# Designing a minibinder for a Gordonia helicase associated domain-containing protein

The binder covers the exposed face of a helix near the start of its target, a helicase associated domain-containing protein from Gordonia, and reaches a second helix later in the chain. Alanines line this face, with histidines and charged residues around them.

The target sequence, possibly one domain of the protein: MSSYEKRFEAGIAHLHRYVAVHGSSSPPHGSMINGFRVGSWVGSRRTEYRGGRLSAERIRRIETEFPDWRWTIRTRT

The starting minibinder, 69 residues long: QPFKSEEEAKREAERIAEELLEKNGGFSAEQRAEVRKMVREVFANPNMRNPTPDTFRRIIESIIAAFAQ

This is the structural model for those sequences.
Amino acid sequence: MSSYEKRFEAGIAHLHRYVAVHGSSSPPHGSMINGFRVGSWVGSRRTEYRGGRLSAERIRRIETEFPDWRWTIRTRT
Amino acid sequence: QPFKSEEEAKREAERIAEELLEKNGGFSAEQRAEVRKMVREVFANPNMRNPTPDTFRRIIESIIAAFAQ
Repeated sequence: MSSYEKRFEAGIAHLHRYVAVHGSSSPPHGSMINGFRVGSWVGSRRTEYRGGRLSAERIRRIETEFPDWRWTIRTRT
Repeated sequence: QPFKSEEEAKREAERIAEELLEKNGGFSAEQRAEVRKMVREVFANPNMRNPTPDTFRRIIESIIAAFAQ
């Protein structure tokens, strides 16, 4: 398993733990769970998505596993 | 098909975790303990929406991959 694949899987796993504790797949920036920077991980996936660097397979996986996932954060209305 | 009960889901999650740990050698006793702990914690919360067995297995695979060499 590549280093990138390992980091992706670690983030998925820790985000599931975050959801189990907090009930949301949108941790604030800087949030941690078990020493894992889950807020930064989520932000990185969103940045990759906006830049077209996140594969369709990974997009689908995130959306399937986290039904409340959001790719964009509303900043103002 | 979703699992019939939360207890059945937890039991199956633990069984799958042990199966995958056995198949993916190279984990220390400490790493195995951390995987088991995380599996229990992830699946203990009722917010865990009884997912399909395929999704369930993929979540456990992600947990195990987090500790892989």

All structures and changes in binding described here are computational predictions, unconfirmed by experiment.

At the outset, binder helix 2 lies against target A13, H14, H16 and R17, while helix 4 meets target E9, A10, A13 and R61, among others. Each design adds mutations to the parent sequence, meaning the best one so far. Mutations always refer to the binder.

Design 1. With E41I/R58D, the modelled interaction gets weaker. In the parent sequence, binder E41 forms a salt bridge with target R17, and binder R58 forms another with target E65. Isoleucine cannot pair with a charge and aspartate could repel E65, so both bridges are probably lost. The variant has no reliable placement on the target, which leaves its new contacts unknown.

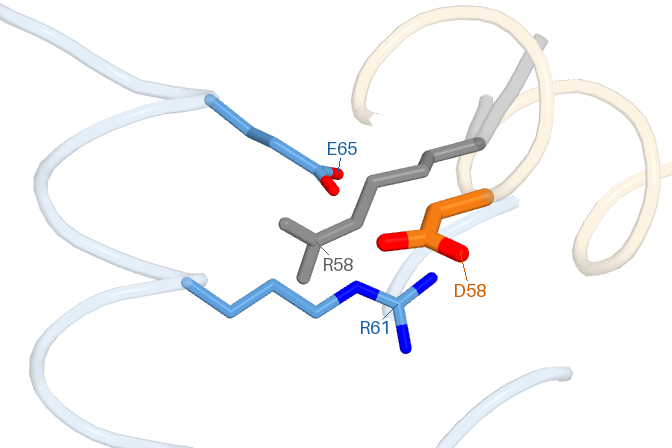
R58D near target R61 and E65, with the old side chain in gray, the new one in orange and target residues in blue. Throughout, dashed lines are the polar contacts of just the one model drawn; some don't hold up in repeat predictions, and the text doesn't count them.

Design 2. E41Q/S62A/A68S weakens the modelled interaction. Glutamine lacks the charge that pairs binder E41 with target R17, and alanine lacks the hydroxyl of binder S62, which hydrogen-bonds to target E9 and R61. Binder A68 bonds to target K6 through its backbone, something serine could also do. No dependable complex emerges to show which change matters.

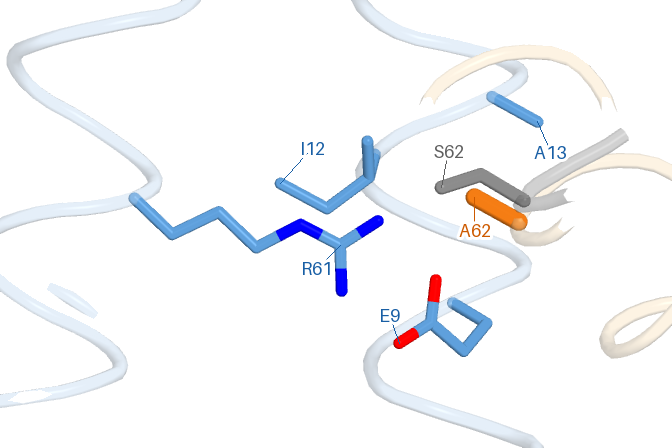
S62A overlaid on the parent structure, beside target E9, I12, A13 and R61.

Design 3. V42Q/R58E gives a weaker modelled interaction, with the binder's position unresolved. Binder V42 rests against target H16 and R17, where a longer, polar glutamine may fit poorly. Glutamate at binder position 58 might attract target R61, but it would give up the salt bridge to target E65.

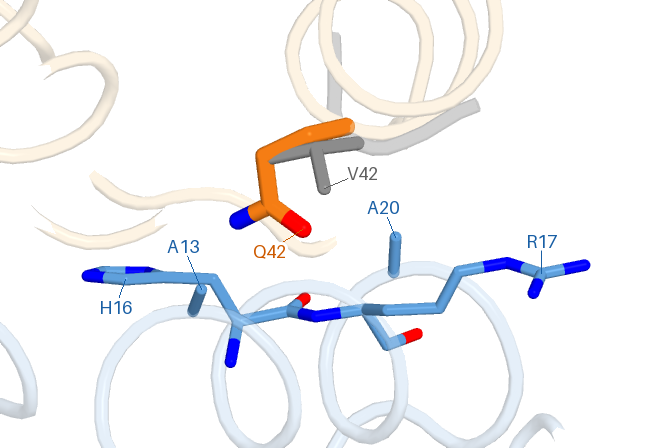
V42Q superimposed on the parent structure, with target A13, H16, R17 and A20.

Design 4. Under R58Y/A68G, the modelled interaction becomes weaker. Tyrosine cannot reproduce the charge pairing of binder R58 with target E65. Glycine keeps the backbone atoms that bond to target K6, but its flexibility may loosen the binder's tail. Both explanations are inferences, since the new geometry is uncertain.

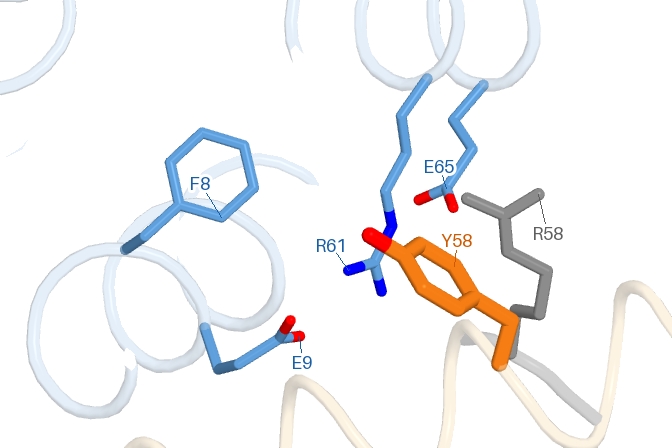
R58Y placed on the parent structure, near target F8, E9, R61 and E65.

Design 5. I63W/A65S makes the modelled interaction weaker. On helix 4, binder I63 touches target A13, and binder A65 touches target M1 and E9. Tryptophan may be too bulky where the helices approach closely, and serine makes a nonpolar side chain polar, though there is no trustworthy structure in which to check either idea.

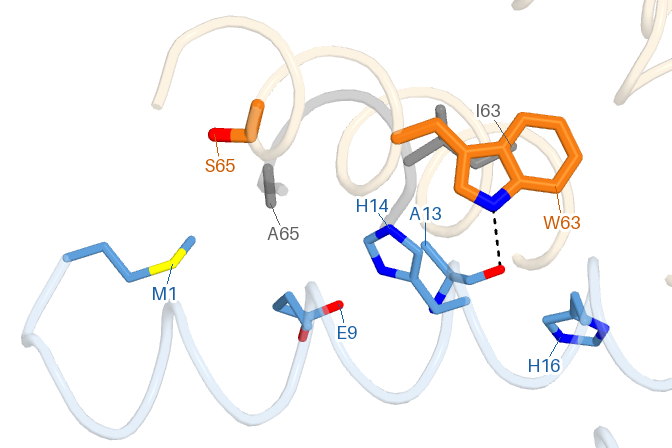
I63W and A65S with target M1, E9, A13, H14 and H16.

Design 6. The mutations are P53R/S62A, and the modelled interaction weakens. Binder P53 has no lasting contact with the target, so replacing it could act indirectly, perhaps through the start of helix 4. S62A again removes the hydroxyl that bonds to target E9 and R61. How this variant would dock is unclear.

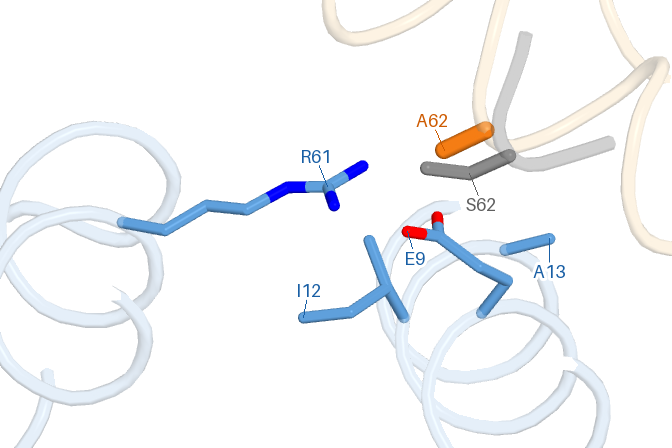
S62A beside target E9, I12, A13 and R61.

Design 7. K23G/N50S/S62A yields a weaker modelled interaction and no well-defined complex. Neither K23 nor N50 of the binder steadily touches the target, although glycine could destabilize helix 1. S62A is the only change to a direct contact, but it has come with other mutations each time, so its own effect is unknown.

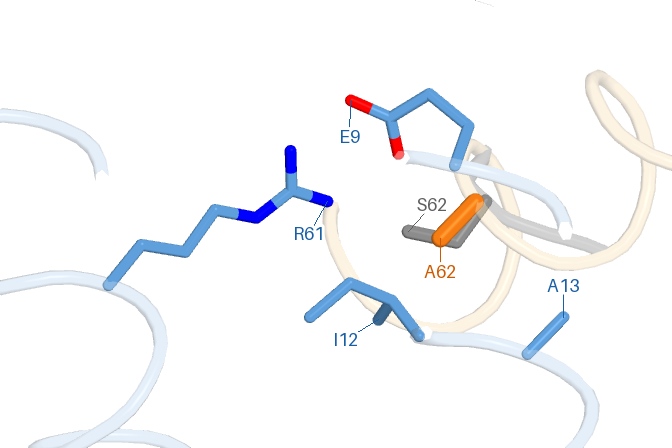
S62A mapped onto the parent structure, with target E9, I12, A13 and R61.

Design 8. With M38F/N47R, the modelled interaction gets stronger. Binder F38 lies against target A13, H14 and R17, just as methionine does, and its flat, rigid ring may cover that patch better. Binder N47 only grazes target G23, whereas the longer R47 reaches target D68 to form a salt bridge. Either mutation could account for the gain, and both enter the parent sequence.

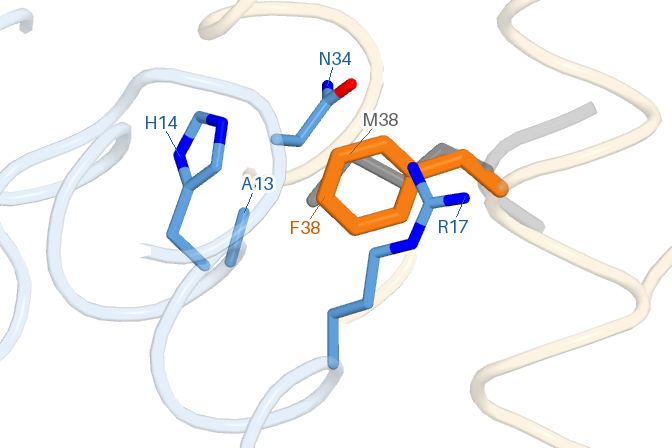
M38F with target A13, H14, R17 and N34.

Design 9. E8A/N45S/S62A strengthens the modelled interaction, and all three mutations carry forward. Binder position 8 stays out of the interface, and S45 keeps the contact with target A20. Binder A62 gives up the hydrogen bonds to target E9 and R61 and nestles against target E9, I12 and A13. Meanwhile, binder R47 gains a hydrogen bond to target H16 and a contact with target V19, and binder I63 regains its contact with target A13, suggesting that the binder settles a little differently. S62A also appears in designs 2, 6 and 7, a reminder that a combination's result is no verdict on each mutation in it.

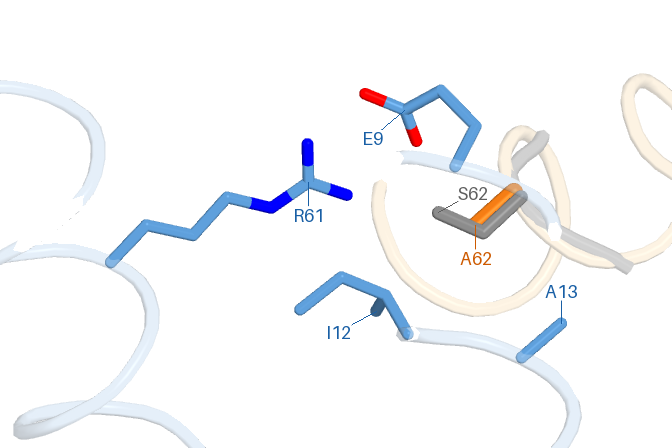
S62A among target E9, I12, A13 and R61.

Design 10. After E41K/V42S, the modelled interaction is far weaker. Both original residues engage target R17. Lysine puts a like charge in place of its salt-bridge partner, and serine offers less nonpolar surface than valine to target H16 and R17. Repulsion and poorer packing are plausible causes, though the variant cannot be placed with confidence.

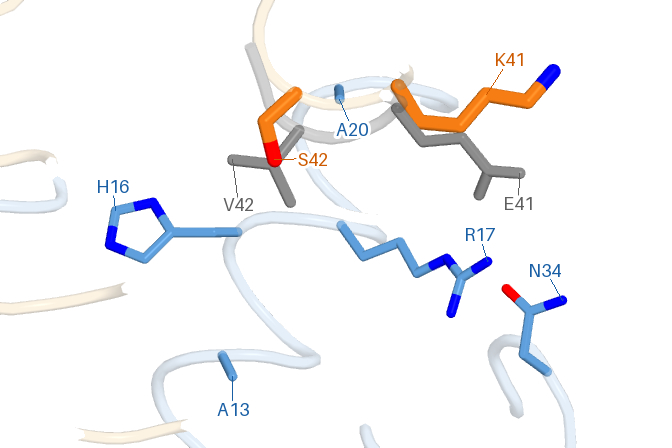
E41K and V42S overlaid on the parent structure, near target H16, R17 and A20.

Design 11. F27L/F38W/R58D weakens the modelled interaction greatly, leaving no credible bound arrangement. Binder F27 has no regular target partner. Tryptophan may overfill the space that binder F38 occupies over target A13, H14 and R17. Binder R58 pairs with target E57 in the current parent sequence, and aspartate could turn that attraction into repulsion.

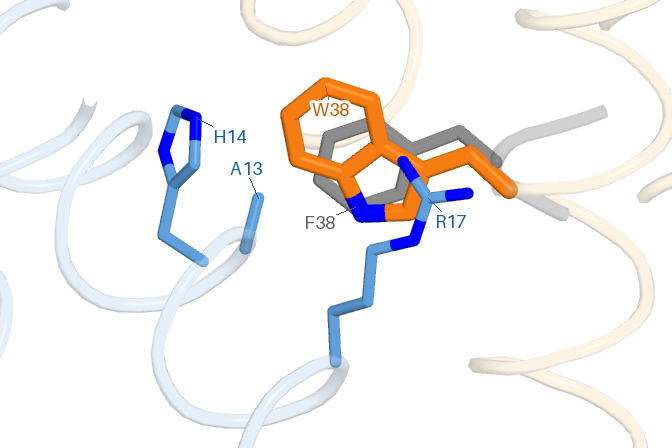
F38W beside target A13, H14 and R17.

Design 12. V42T/R47Y/A62M produces a much weaker modelled interaction. Threonine brings a hydroxyl to the contact with target H16 and R17, and tyrosine may be unable to copy arginine's hydrogen bond to H16. Methionine could crowd target E9, I12 and A13, which even alanine reaches. The new contacts are too uncertain to separate these possibilities.

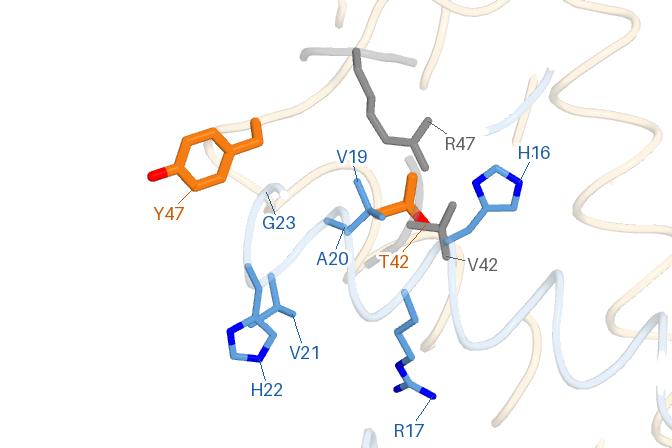
R47Y and V42T superimposed on the parent structure, near target H16, R17, V19 and A20.

Design 13. The mutations are P2G/P51V/A65I, and the modelled interaction gets far stronger. Binder I65 retains alanine's contacts with target M1 and E9 and adds target K6, although binder Q69 loses a backbone hydrogen bond to that lysine. Lysine and glutamate have hydrocarbon stems that a larger nonpolar side chain can lean on, which may explain the gain. Binder loop positions 2 and 51 make no steady target contact before or after, but removing their prolines could help through backbone shape. All three mutations join the parent sequence.

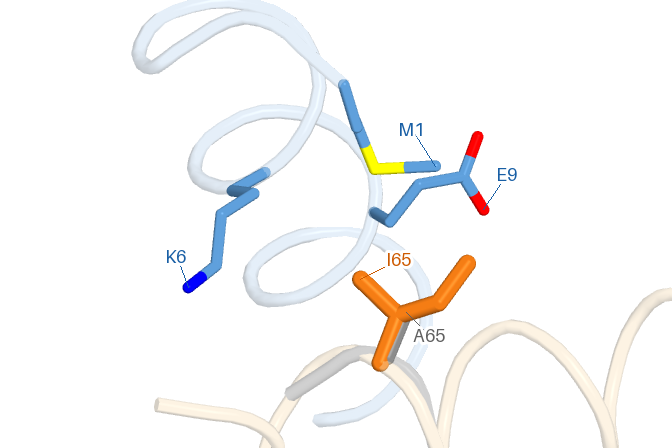
A65I with target M1, K6 and E9.

Design 14. With R47F/I59P/I65A, the modelled interaction weakens sharply and the docking becomes uncertain. Phenylalanine cannot make the side-chain hydrogen bonds of arginine, which bonds to target H16. Proline replaces another H16 partner, binder I59, and is likely to distort helix 4. Returning binder position 65 to alanine presumably forfeits its contact with target K6.

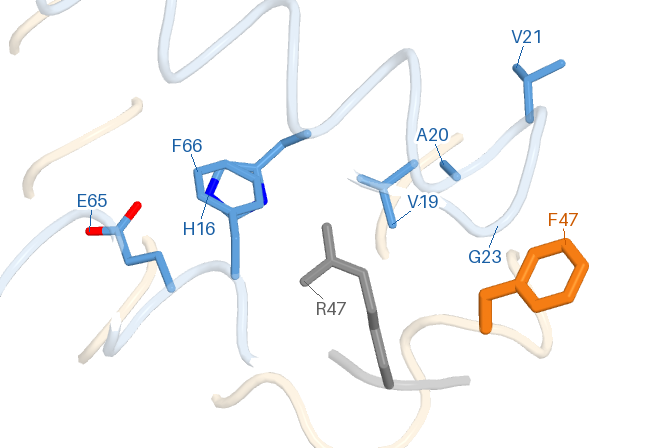
R47F placed on the parent structure, near target H16, V19, E65 and F66.

Design 15. K37W/R47H/A66D leaves the modelled interaction far weaker, without a reliable structure. Binder K37 sits near the like charge of target R17, but any relief from removing it is outweighed. Histidine may be too short to reach target H16 and V19 as arginine does, and aspartate could bury a charge where binder A66 meets target A10.

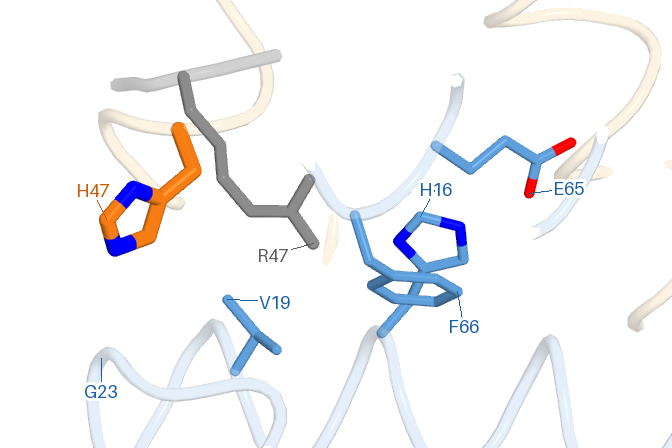
R47H mapped onto the parent structure, with target H16, V19, G23, E65 and F66.

Design 16. F27L/I60V makes the modelled interaction weaker. Neither binder position touches the target consistently in either form, so the contacts do not explain the result. Both side chains shrink, which might loosen the binder's own packing.

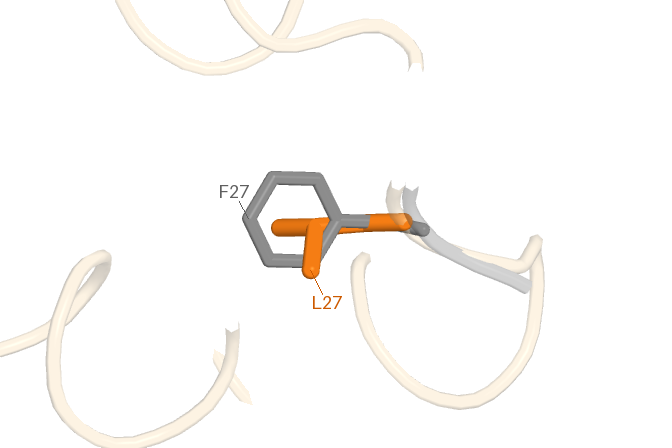
F27L, with no target residue near enough to draw.

Design 17. Under F38W/V42T/I63M, the modelled interaction gets much weaker. Binder F38 and I63 both meet target A13, while binder V42 lies against target H16 and R17. Changing their size, polarity or branching may spoil the central fit, though no firm placement confirms this. F38W and V42T have each appeared in another much weaker design, but never alone.

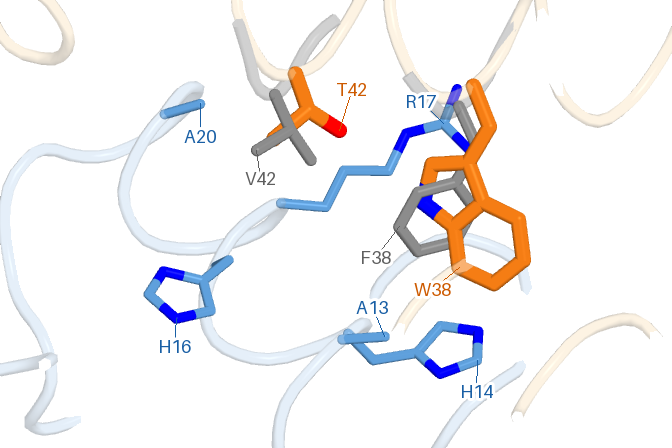
F38W and V42T with target A13, H14, H16, R17 and A20.

Design 18. K37H/R47K leaves the modelled interaction essentially unchanged, and the parent sequence is kept. Binder H37 only brushes target R17, probably easing the repulsion felt by lysine. Binder K47, however, loses arginine's contacts with target H16 and V19. The two effects may cancel, or both may be small.

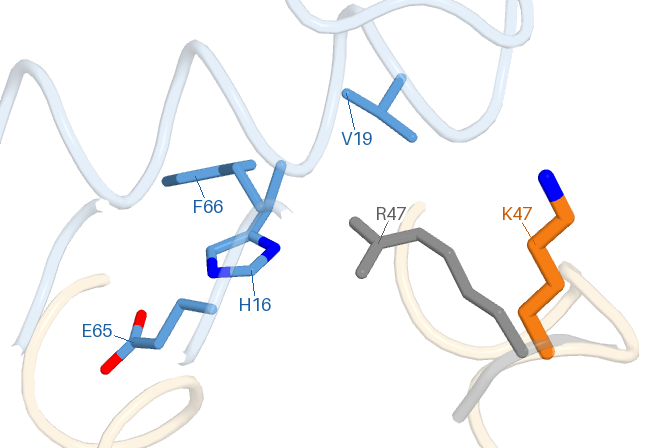
R47K near target H16, V19, E65 and F66.

The best overall is design 13, whose modelled interaction is far stronger than that of the starting minibinder. It carries P2G/E8A/M38F/N45S/N47R/P51V/S62A/A65I.

Its sequence: QGFKSEEAAKREAERIAEELLEKNGGFSAEQRAEVRKFVREVFASPRMRNVTPDTFRRIIEAIIIAFAQ

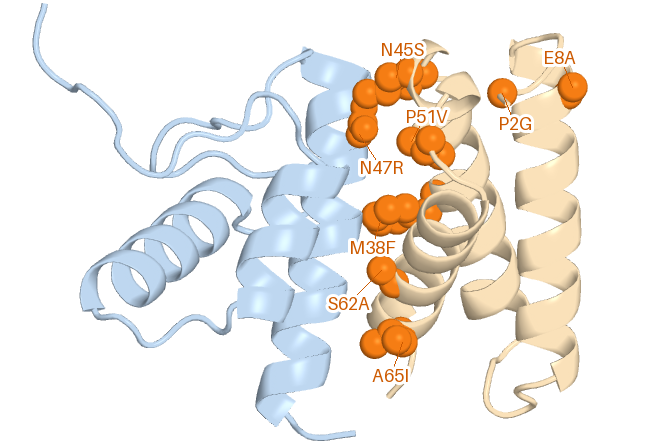
The whole final complex, with the target in pale blue, the binder in pale orange and side chains that differ from the start as orange spheres.

The predictions favor closely fitted nonpolar side chains along the target's alanine-bearing helix. Binder F38 and I63 cover target A13, while binder V42, M48 and I59 gather around target H16. Small alanines at binder positions 62 and 66 face target E9 and A10, and the larger I65 spans target M1, K6 and E9. Because mutations always come in groups, these preferences for individual positions are inferences.

Around that center, the predictions favor complementary polar groups: an acid at binder position 41 for target R17, and arginine at position 58 for a target glutamate, E57 in the final complex. Binder R47 adds a hydrogen bond to target H16, although lysine is tolerated there alongside K37H. The changes to avoid, on this evidence, are removing or reversing the charges at binder positions 41 and 58, polar residues at 42, tryptophan at 38 or 63, a long side chain at 62, an acid at 66 and proline in the middle of helix 4.